A binder for NrdH-redoxin, a small thioredoxin-like protein, here from a Chloroflexota bacterium, faced a chemically mixed surface. Aromatic rings and nonpolar side chains lay among exposed backbone, small polar groups and positive charges. The problem was to cover the greasy parts while leaving the polar ones with suitable partners.

The target sequence was: MNNSDIKFYTATWCGYCQSLKAFMDRNEINYSSFDIDENPDKIDDLYKYQNGGRTIPMLVYSDDDHQVNPKPNDVLKKIQSLN

The starting minibinder, 87 residues long, was: SEERRRALRAVERLIREHRENPDFSQEDAERIAEEYGVSPFLAQHVHYALEGDPDVLYDIAEKGYDSEEADEELREELYDALELLRQ

A model of the two together, with the target as the first chain:
Amino acid sequence: MNNSDIKFYTATWCGYCQSLKAFMDRNEINYSSFDIDENPDKIDDLYKYQNGGRTIPMLVYSDDDHQVNPKPNDVLKKIQSLN
Amino acid sequence: SEERRRALRAVERLIREHRENPDFSQEDAERIAEEYGVSPFLAQHVHYALEGDPDVLYDIAEKGYDSEEADEELREELYDALELLRQ
């Protein structure tokens, strides 16, 4: 699996975030986590990519594309497309 | 326990509705959690597992990732869910 540097926007109260994290860890996908409660300024990134939305989890890829609460296969397809 | 039995029924419902509805959504999963009086975390994790690899349920149960609802009852419910998904 190509290990792209992915930005992962998350919070401890977010169940889908935990599932996505577990999936990425199991598949050895590298990412940098940004917990929005610990990093409130990162909420601005949510607004930026989502045109005012604040939904998590969100992934941002090396080509500046983003996904909001993606299905596992959509994550894998995106990573493959960046190879 | 009564909670564990409700959780099993909720997971069976999640599996069935996901199988029958290709557009099964986060809102559907959360509705089922509310209907059965179970943790929304259980429903969210099972929904995600149904979309991909059910073995992530094992990781969540073992590691207690950053969940505010991580407790022994949820852990047992996740193991039960994994068993059902593997059938």

No binding was measured; all structures and effects came from computational prediction. Each candidate carried one swap in the binder and was compared with the template, the leading design at that point, which it replaced only if it fared better.

The first candidate carried Tyr48Glu, in the binder's third helix, and predicted binding fell steeply. The tyrosine had lain against the target's Ser19, Leu20, Phe23 and Pro72, whereas with glutamate no reliable arrangement of the complex emerged. A carboxylate is costly to strip of water, and this largely nonpolar patch probably offered little in return.

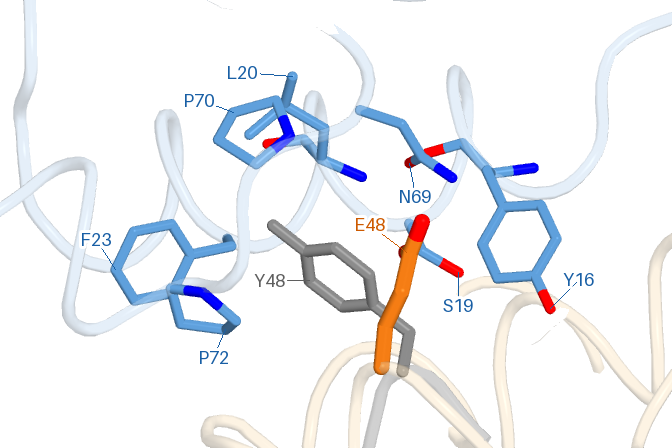
Tyr48Glu laid onto the template's pose near the target's Leu20, Phe23 and Pro72, with the old side chain gray, the new one orange and target residues blue. Each close-up shows one of several predicted models, with close polar atoms joined by dashes; only those that persist from model to model count as bonds in the text.

With Tyr48Thr applied, binding was predicted to be enhanced, and this candidate became the template. Threonine kept the target's Ser19 and Pro72 but no longer reached Leu20 or Phe23. Nearby, the binder's Glu51 exchanged its salt bridge to the target's Lys71 for a backbone hydrogen bond with Asn73. The reduced coverage did not explain the gain, though that rearrangement may have contributed.

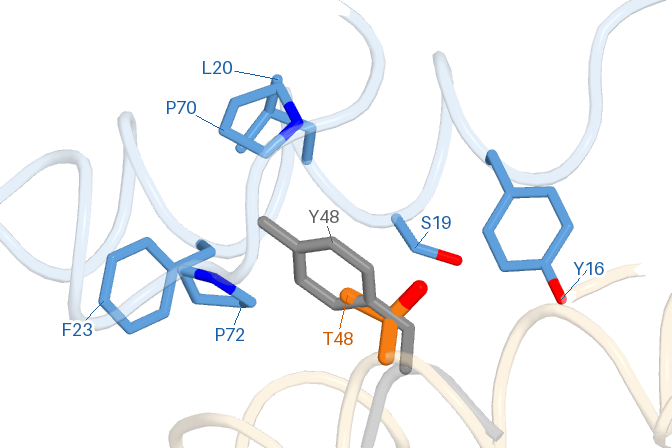
Tyr48Thr beside the target's Ser19, Leu20, Phe23 and Pro72.

Once Gln26Glu was introduced in the second helix, the modelled interaction weakened sharply. The glutamine had rested against the target's Tyr16 and hydrogen-bonded to Asn69; the variant had no dependable bound position. Glutamate has nearly the same shape, so its charge, or the loss of the amide's hydrogen-bond donor, was the likely cause.

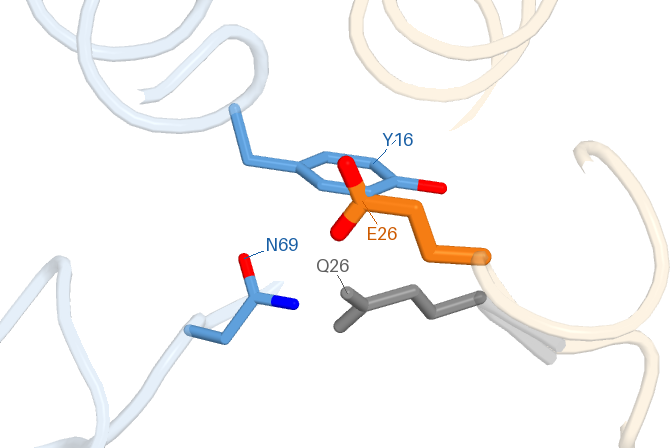
Gln26Glu laid onto the template's pose beside the target's Tyr16 and Asn69.

What happened with Gln44Met, in the third helix, was that predicted binding dropped a long way. Both side chains lay against the target's Gly15 and Tyr16, so the contacts left the drop unexplained. One possibility was that this spot needed a polar tip: in the starting design, the glutamine had hydrogen-bonded to the backbone of Gly15, which methionine's side chain could not do.

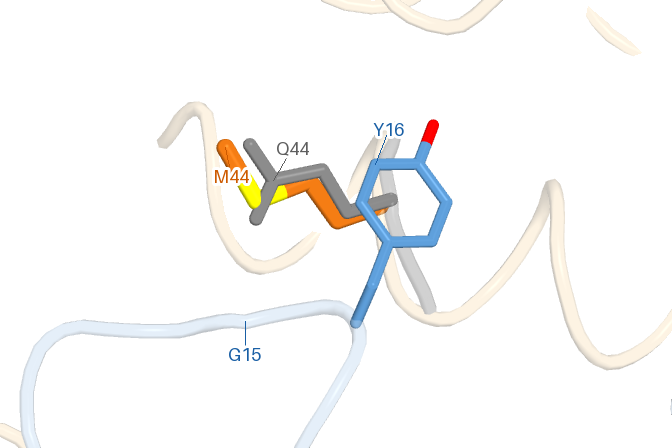
Gln44Met next to the target's Gly15 and Tyr16.

With His47Phe, one helical turn further on, expected binding was greatly reduced. Histidine had both touched the target's Tyr16 and hydrogen-bonded to it, and the phenylalanine variant could not be placed with any certainty. A ring alone apparently did not suffice, since the larger phenyl group lacks the nitrogens that let histidine pair with a tyrosine.

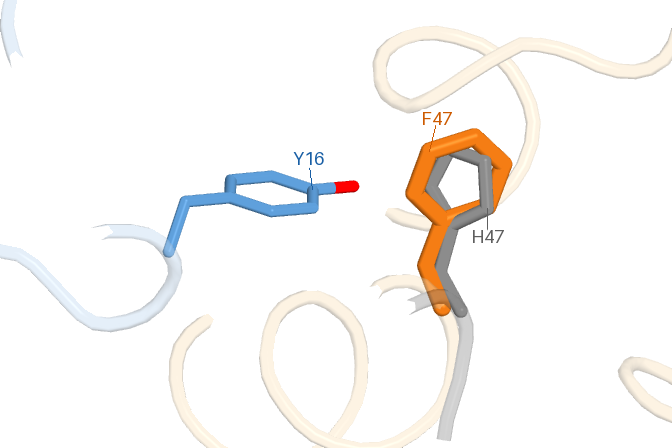
His47Phe laid onto the template's pose beside the target's Tyr16.

Once Glu51Asn was introduced at the end of the third helix, the computed interaction strengthened, and the swap was carried forward. Asparagine kept the contact with the target's Lys71 and the bonding to Asn73, adding a main-chain-to-main-chain hydrogen bond there. Meanwhile the binder's Asp23 formed a salt bridge with Lys71. A shorter, neutral side chain may have let the backbones approach while freeing the lysine for another acid.

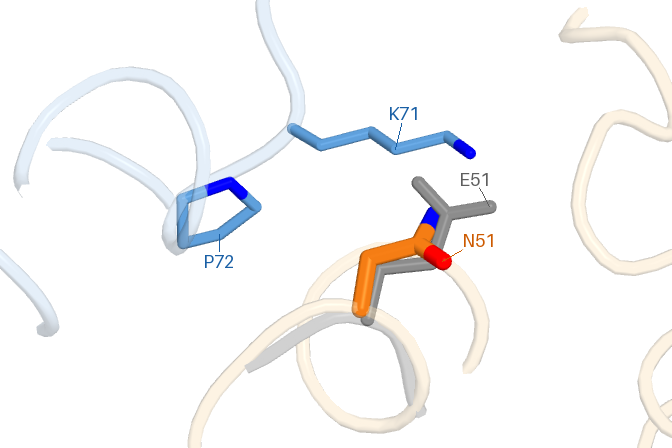
Glu51Asn near the target's Lys71 and Pro72.

The next candidate, Thr48Tyr, restored the original residue, and predicted binding went up, making it the template. The ring regained the target's Leu20 and Phe23. The binder's Asp53 also met Pro72 and formed a salt bridge with the target's Arg26, although backbone hydrogen bonds from binder residues 51 and 55 were lost. Tyrosine had trailed threonine alongside Glu51 but led alongside Asn51, suggesting that the value of covering this patch depended on the neighboring residue.

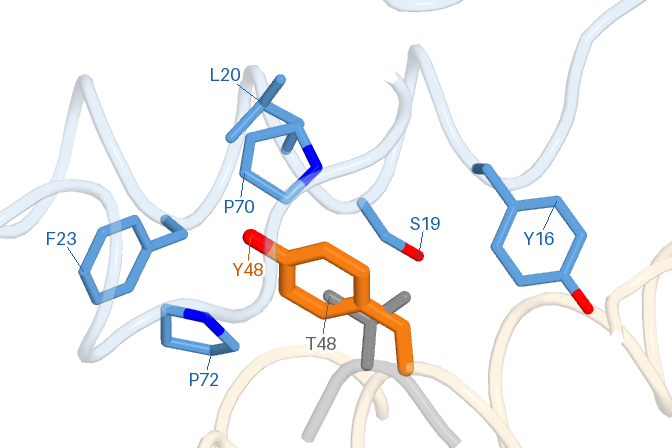
Thr48Tyr beside the target's Ser19, Leu20, Phe23 and Pro72.

With Gly52Leu applied in the loop after the third helix, predicted binding was severely reduced. Glycine had only grazed the target's Pro72, and leucine left the complex without a trustworthy structure. There may have been no room for a side chain, or the turn may have needed backbone angles that only glycine adopts easily.

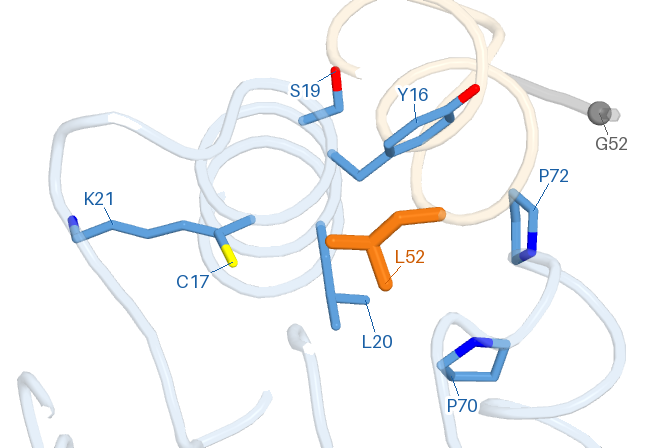
Gly52Leu laid onto the template's pose near the target's Leu20, Pro70 and Pro72.

Once His45Ala was introduced in the third helix, the modelled interaction persisted about as before, so the template stayed. Histidine had hydrogen-bonded to the target's Ser19 and the backbone of Gly15, both of which alanine merely brushed. The binder also lost the Asp23 salt bridge and the Gln26 hydrogen bond. New contacts, from its Phe41 to the target's Cys14 and Gln18 and from its Tyr48 to Tyr16, may have compensated.

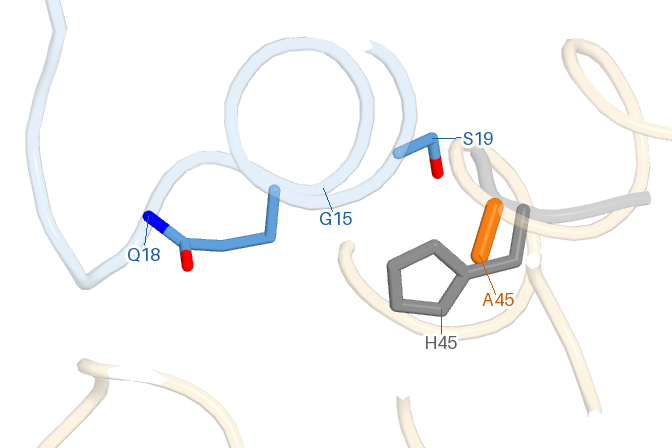
His45Ala facing the target's Gly15, Gln18 and Ser19.

What happened with Tyr48Phe was that predicted binding stayed roughly level. Phenylalanine covered the target's Ser19, Leu20, Phe23 and Pro72 just as tyrosine had. Because the two differ only by a hydroxyl, the ring appeared to be the useful part in this template.

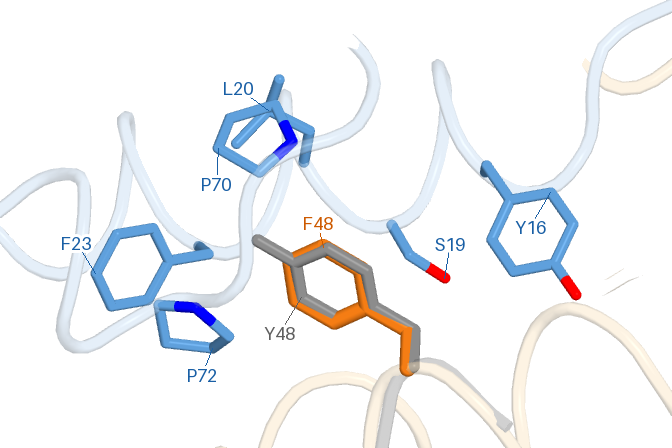
Tyr48Phe against the target's Ser19, Leu20, Phe23 and Pro72.

With Tyr65Phe, in a later loop, expected binding was largely maintained. Tyrosine had leaned on the target's Lys21 and Ala22, while phenylalanine made no lasting contact. The binder's His45 picked up the target's Gln18, and the Asp23 salt bridge and Gln26 hydrogen bond again disappeared. Position 65 seemed to contribute little that could not be made up elsewhere.

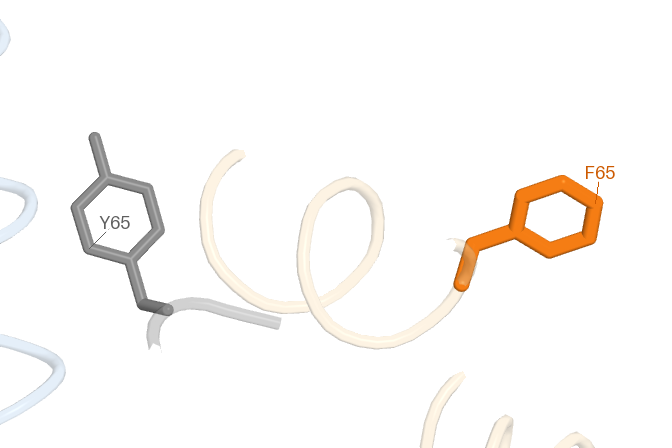
Tyr65Phe with the old binder laid onto the new pose and no target residue near enough to draw.

Once Asp66His was introduced in the same loop, the computed interaction became much weaker. Aspartate had only skimmed the target's Thr12 and Gln18; histidine instead lay against Lys21, and the binder's Asp23 lost its salt bridge. Trading a negative charge for a bulky ring beside a lysine was plausibly unfavorable, though the contacts hardly accounted for so large an effect.

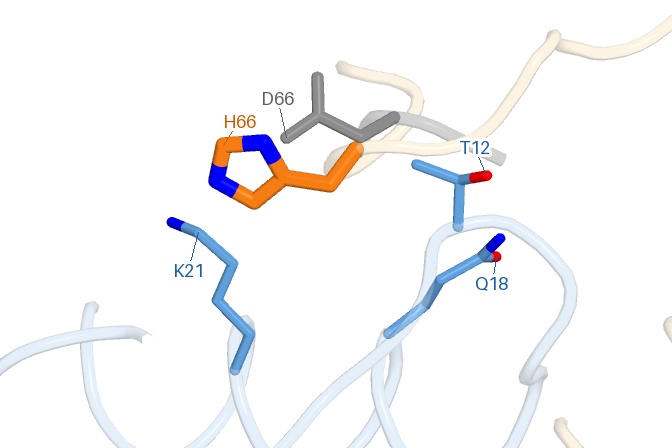
Asp66His among the target's Thr12, Gln18 and Lys21.

With Phe41Tyr, early in the third helix, predicted binding went far down. The ring still met the target's Trp13 and Gly15 and even gained a hydrogen bond to the backbone of Trp13. However, the binder's Gln44 lost its contact with Gly15, and His45 lost its hydrogen bond there while picking up Gln18. Accommodating the hydroxyl may have nudged the helix out of place, at a cost the new bond could not repay.

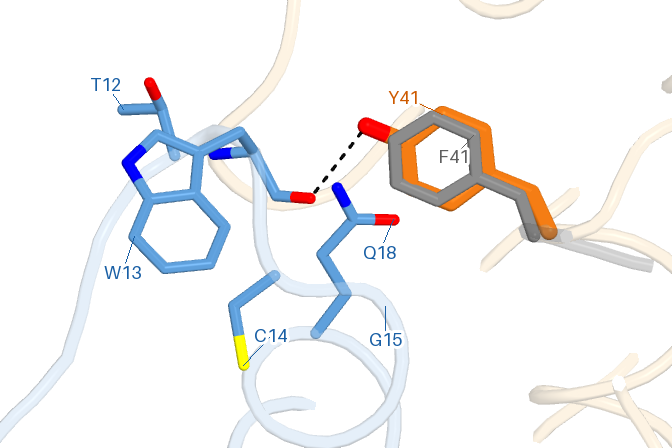
Phe41Tyr beside the target's Trp13, Cys14 and Gly15.

With Val56Ile applied in the fourth helix, modelled binding was heavily reduced. Valine had touched the target's Ser19, and isoleucine reached Ala22 and Phe23 as well. Yet the binder's Tyr48 shifted from Phe23 toward Tyr16 and Pro70, and its Asp53 lost both Phe23 and the salt bridge to the target's Arg26. The extra carbon seemed to gain its contacts by displacing better-placed neighbors.

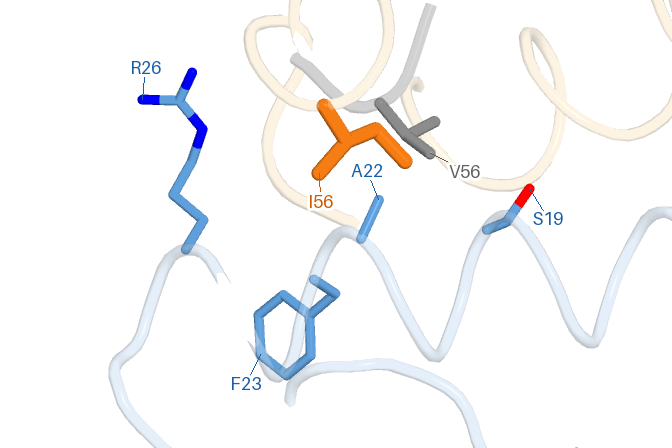
Val56Ile facing the target's Ser19, Ala22, Phe23 and Arg26.

Once Phe41Ser was introduced, the predicted interaction weakened drastically. Serine made no sustained contact where phenylalanine had covered the target's Trp13 and Gly15. Glycine, having no side chain, leaves a flat surface on which a ring can lie, and a small polar residue presumably left it bare. Taken with the tyrosine result, this suggested a need for a ring without a polar tip.

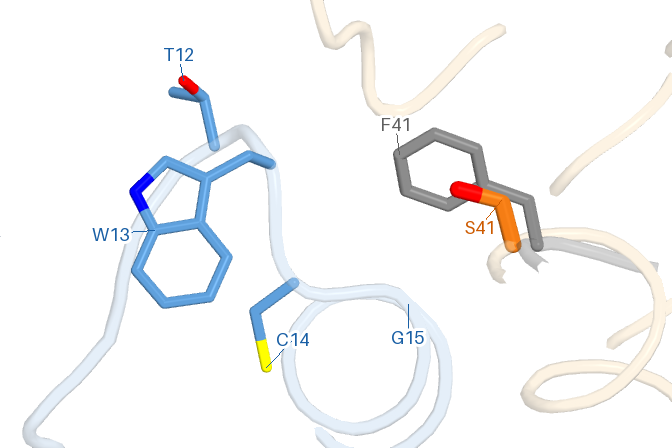
Phe41Ser near the target's Trp13 and Gly15.

What happened with Tyr48Val was that computed binding went down. Valine touched the target's Tyr16 and Ser19 but gave up Leu20, Phe23 and Pro72, and the binder's Asp23 and Gln26 lost their polar links. Like the similarly shaped threonine, it was probably too short to match an aromatic ring once Asn51 was present.

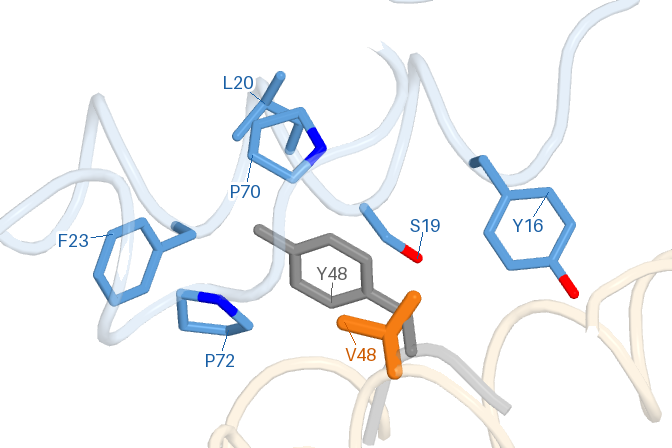
Tyr48Val beside the target's Tyr16, Ser19, Leu20, Phe23 and Pro72.

With Asp66Glu applied, expected binding was essentially maintained. Glutamate gave up aspartate's faint contacts with the target's Thr12 and Gln18, while the binder's His45 gained a hydrogen bond to Gln18. Since this swap was tolerated and histidine was not, keeping an acid here may have mattered more than any direct contact.

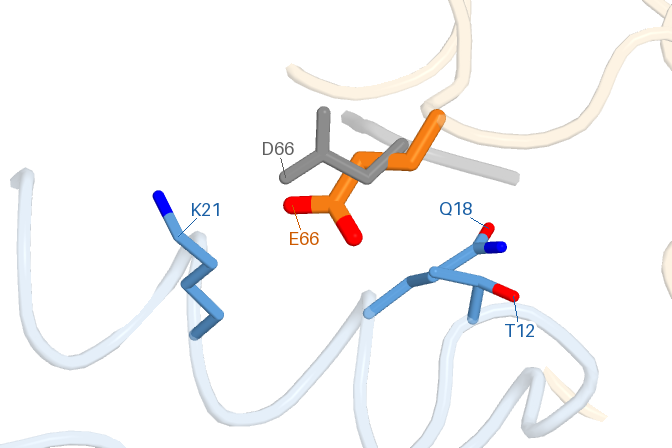
Asp66Glu near the target's Thr12, Gln18 and Lys21.

Once Gln26Lys was introduced, the modelled interaction weakened greatly. Lysine stayed against the target's Tyr16 but made no hydrogen bond to Asn69. That bond had vanished harmlessly in other candidates, so its loss was unlikely to be the whole cause. As glutamate had also fared badly, the position seemed to resist a charge of either sign.

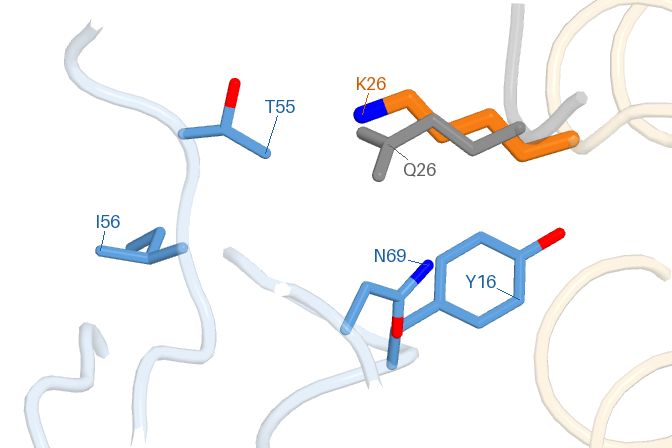
Gln26Lys near the target's Tyr16, Thr55 and Asn69.

With Asp23Gln, in the loop before the second helix, predicted binding fell a long way. Aspartate had formed a salt bridge with the target's Lys71, whereas neutral glutamine found no stable partner. Lost charge attraction was the simplest reading, but other candidates had shed this bridge at no net cost, so aspartate may also have helped shape its own loop.

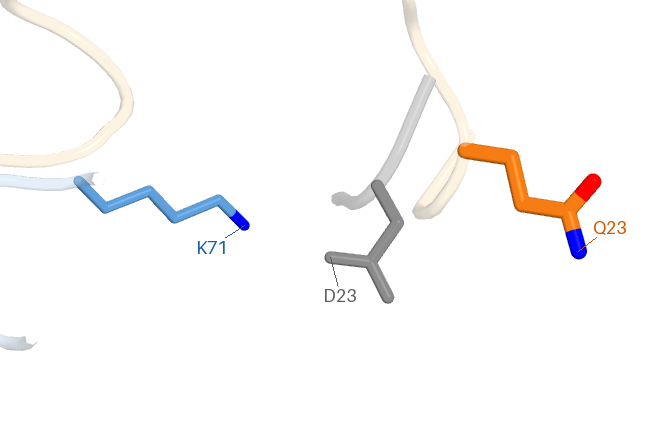
Asp23Gln beside the target's Lys71.

The best design overall was the template left by Thr48Tyr. It differed from the start only by Glu51Asn, yet its predicted binding was far better and its interface was modelled with confidence.

Its sequence was: SEERRRALRAVERLIREHRENPDFSQEDAERIAEEYGVSPFLAQHVHYALNGDPDVLYDIAEKGYDSEEADEELREELYDALELLRQ

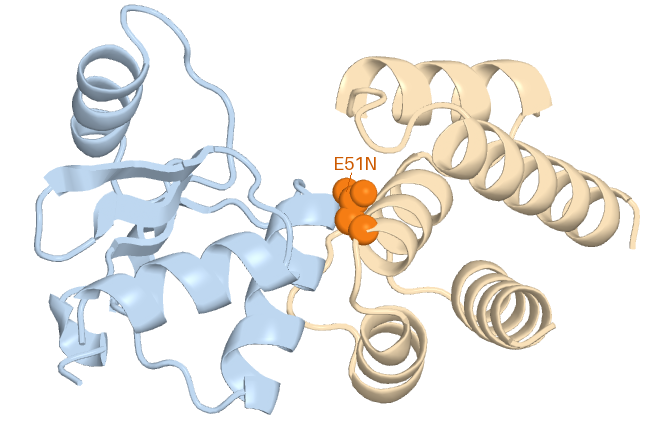
The final complex, with the target pale blue, the binder pale orange and the side chain that differs from the start as orange spheres.

The predictions favored a binder whose third helix presented two aromatic rings: phenylalanine at 41 over the target's Trp13 and Gly15, and, alongside Asn51, tyrosine or phenylalanine at 48 over Leu20, Phe23 and Pro72. Around the target's Tyr16 they favored polar side chains without a fixed charge, namely the binder's Gln26, Gln44 and His47. At the rim, the preferred design set neutral Asn51 and acidic Asp23 by the target's Lys71 and kept an acid at binder position 66. Its Asp53 and Asp59 paired with the target's Arg26, though neither was tested by a swap.

Binder positions 45 and 65 tolerated the changes tried. What the predictions argued against was charge at 26, an acid at 48, nonpolar replacements at 44 and 47, a hydroxylated ring or small polar residue at 41, removal of the acids at 23 and 66, and added bulk at Gly52 or Val56.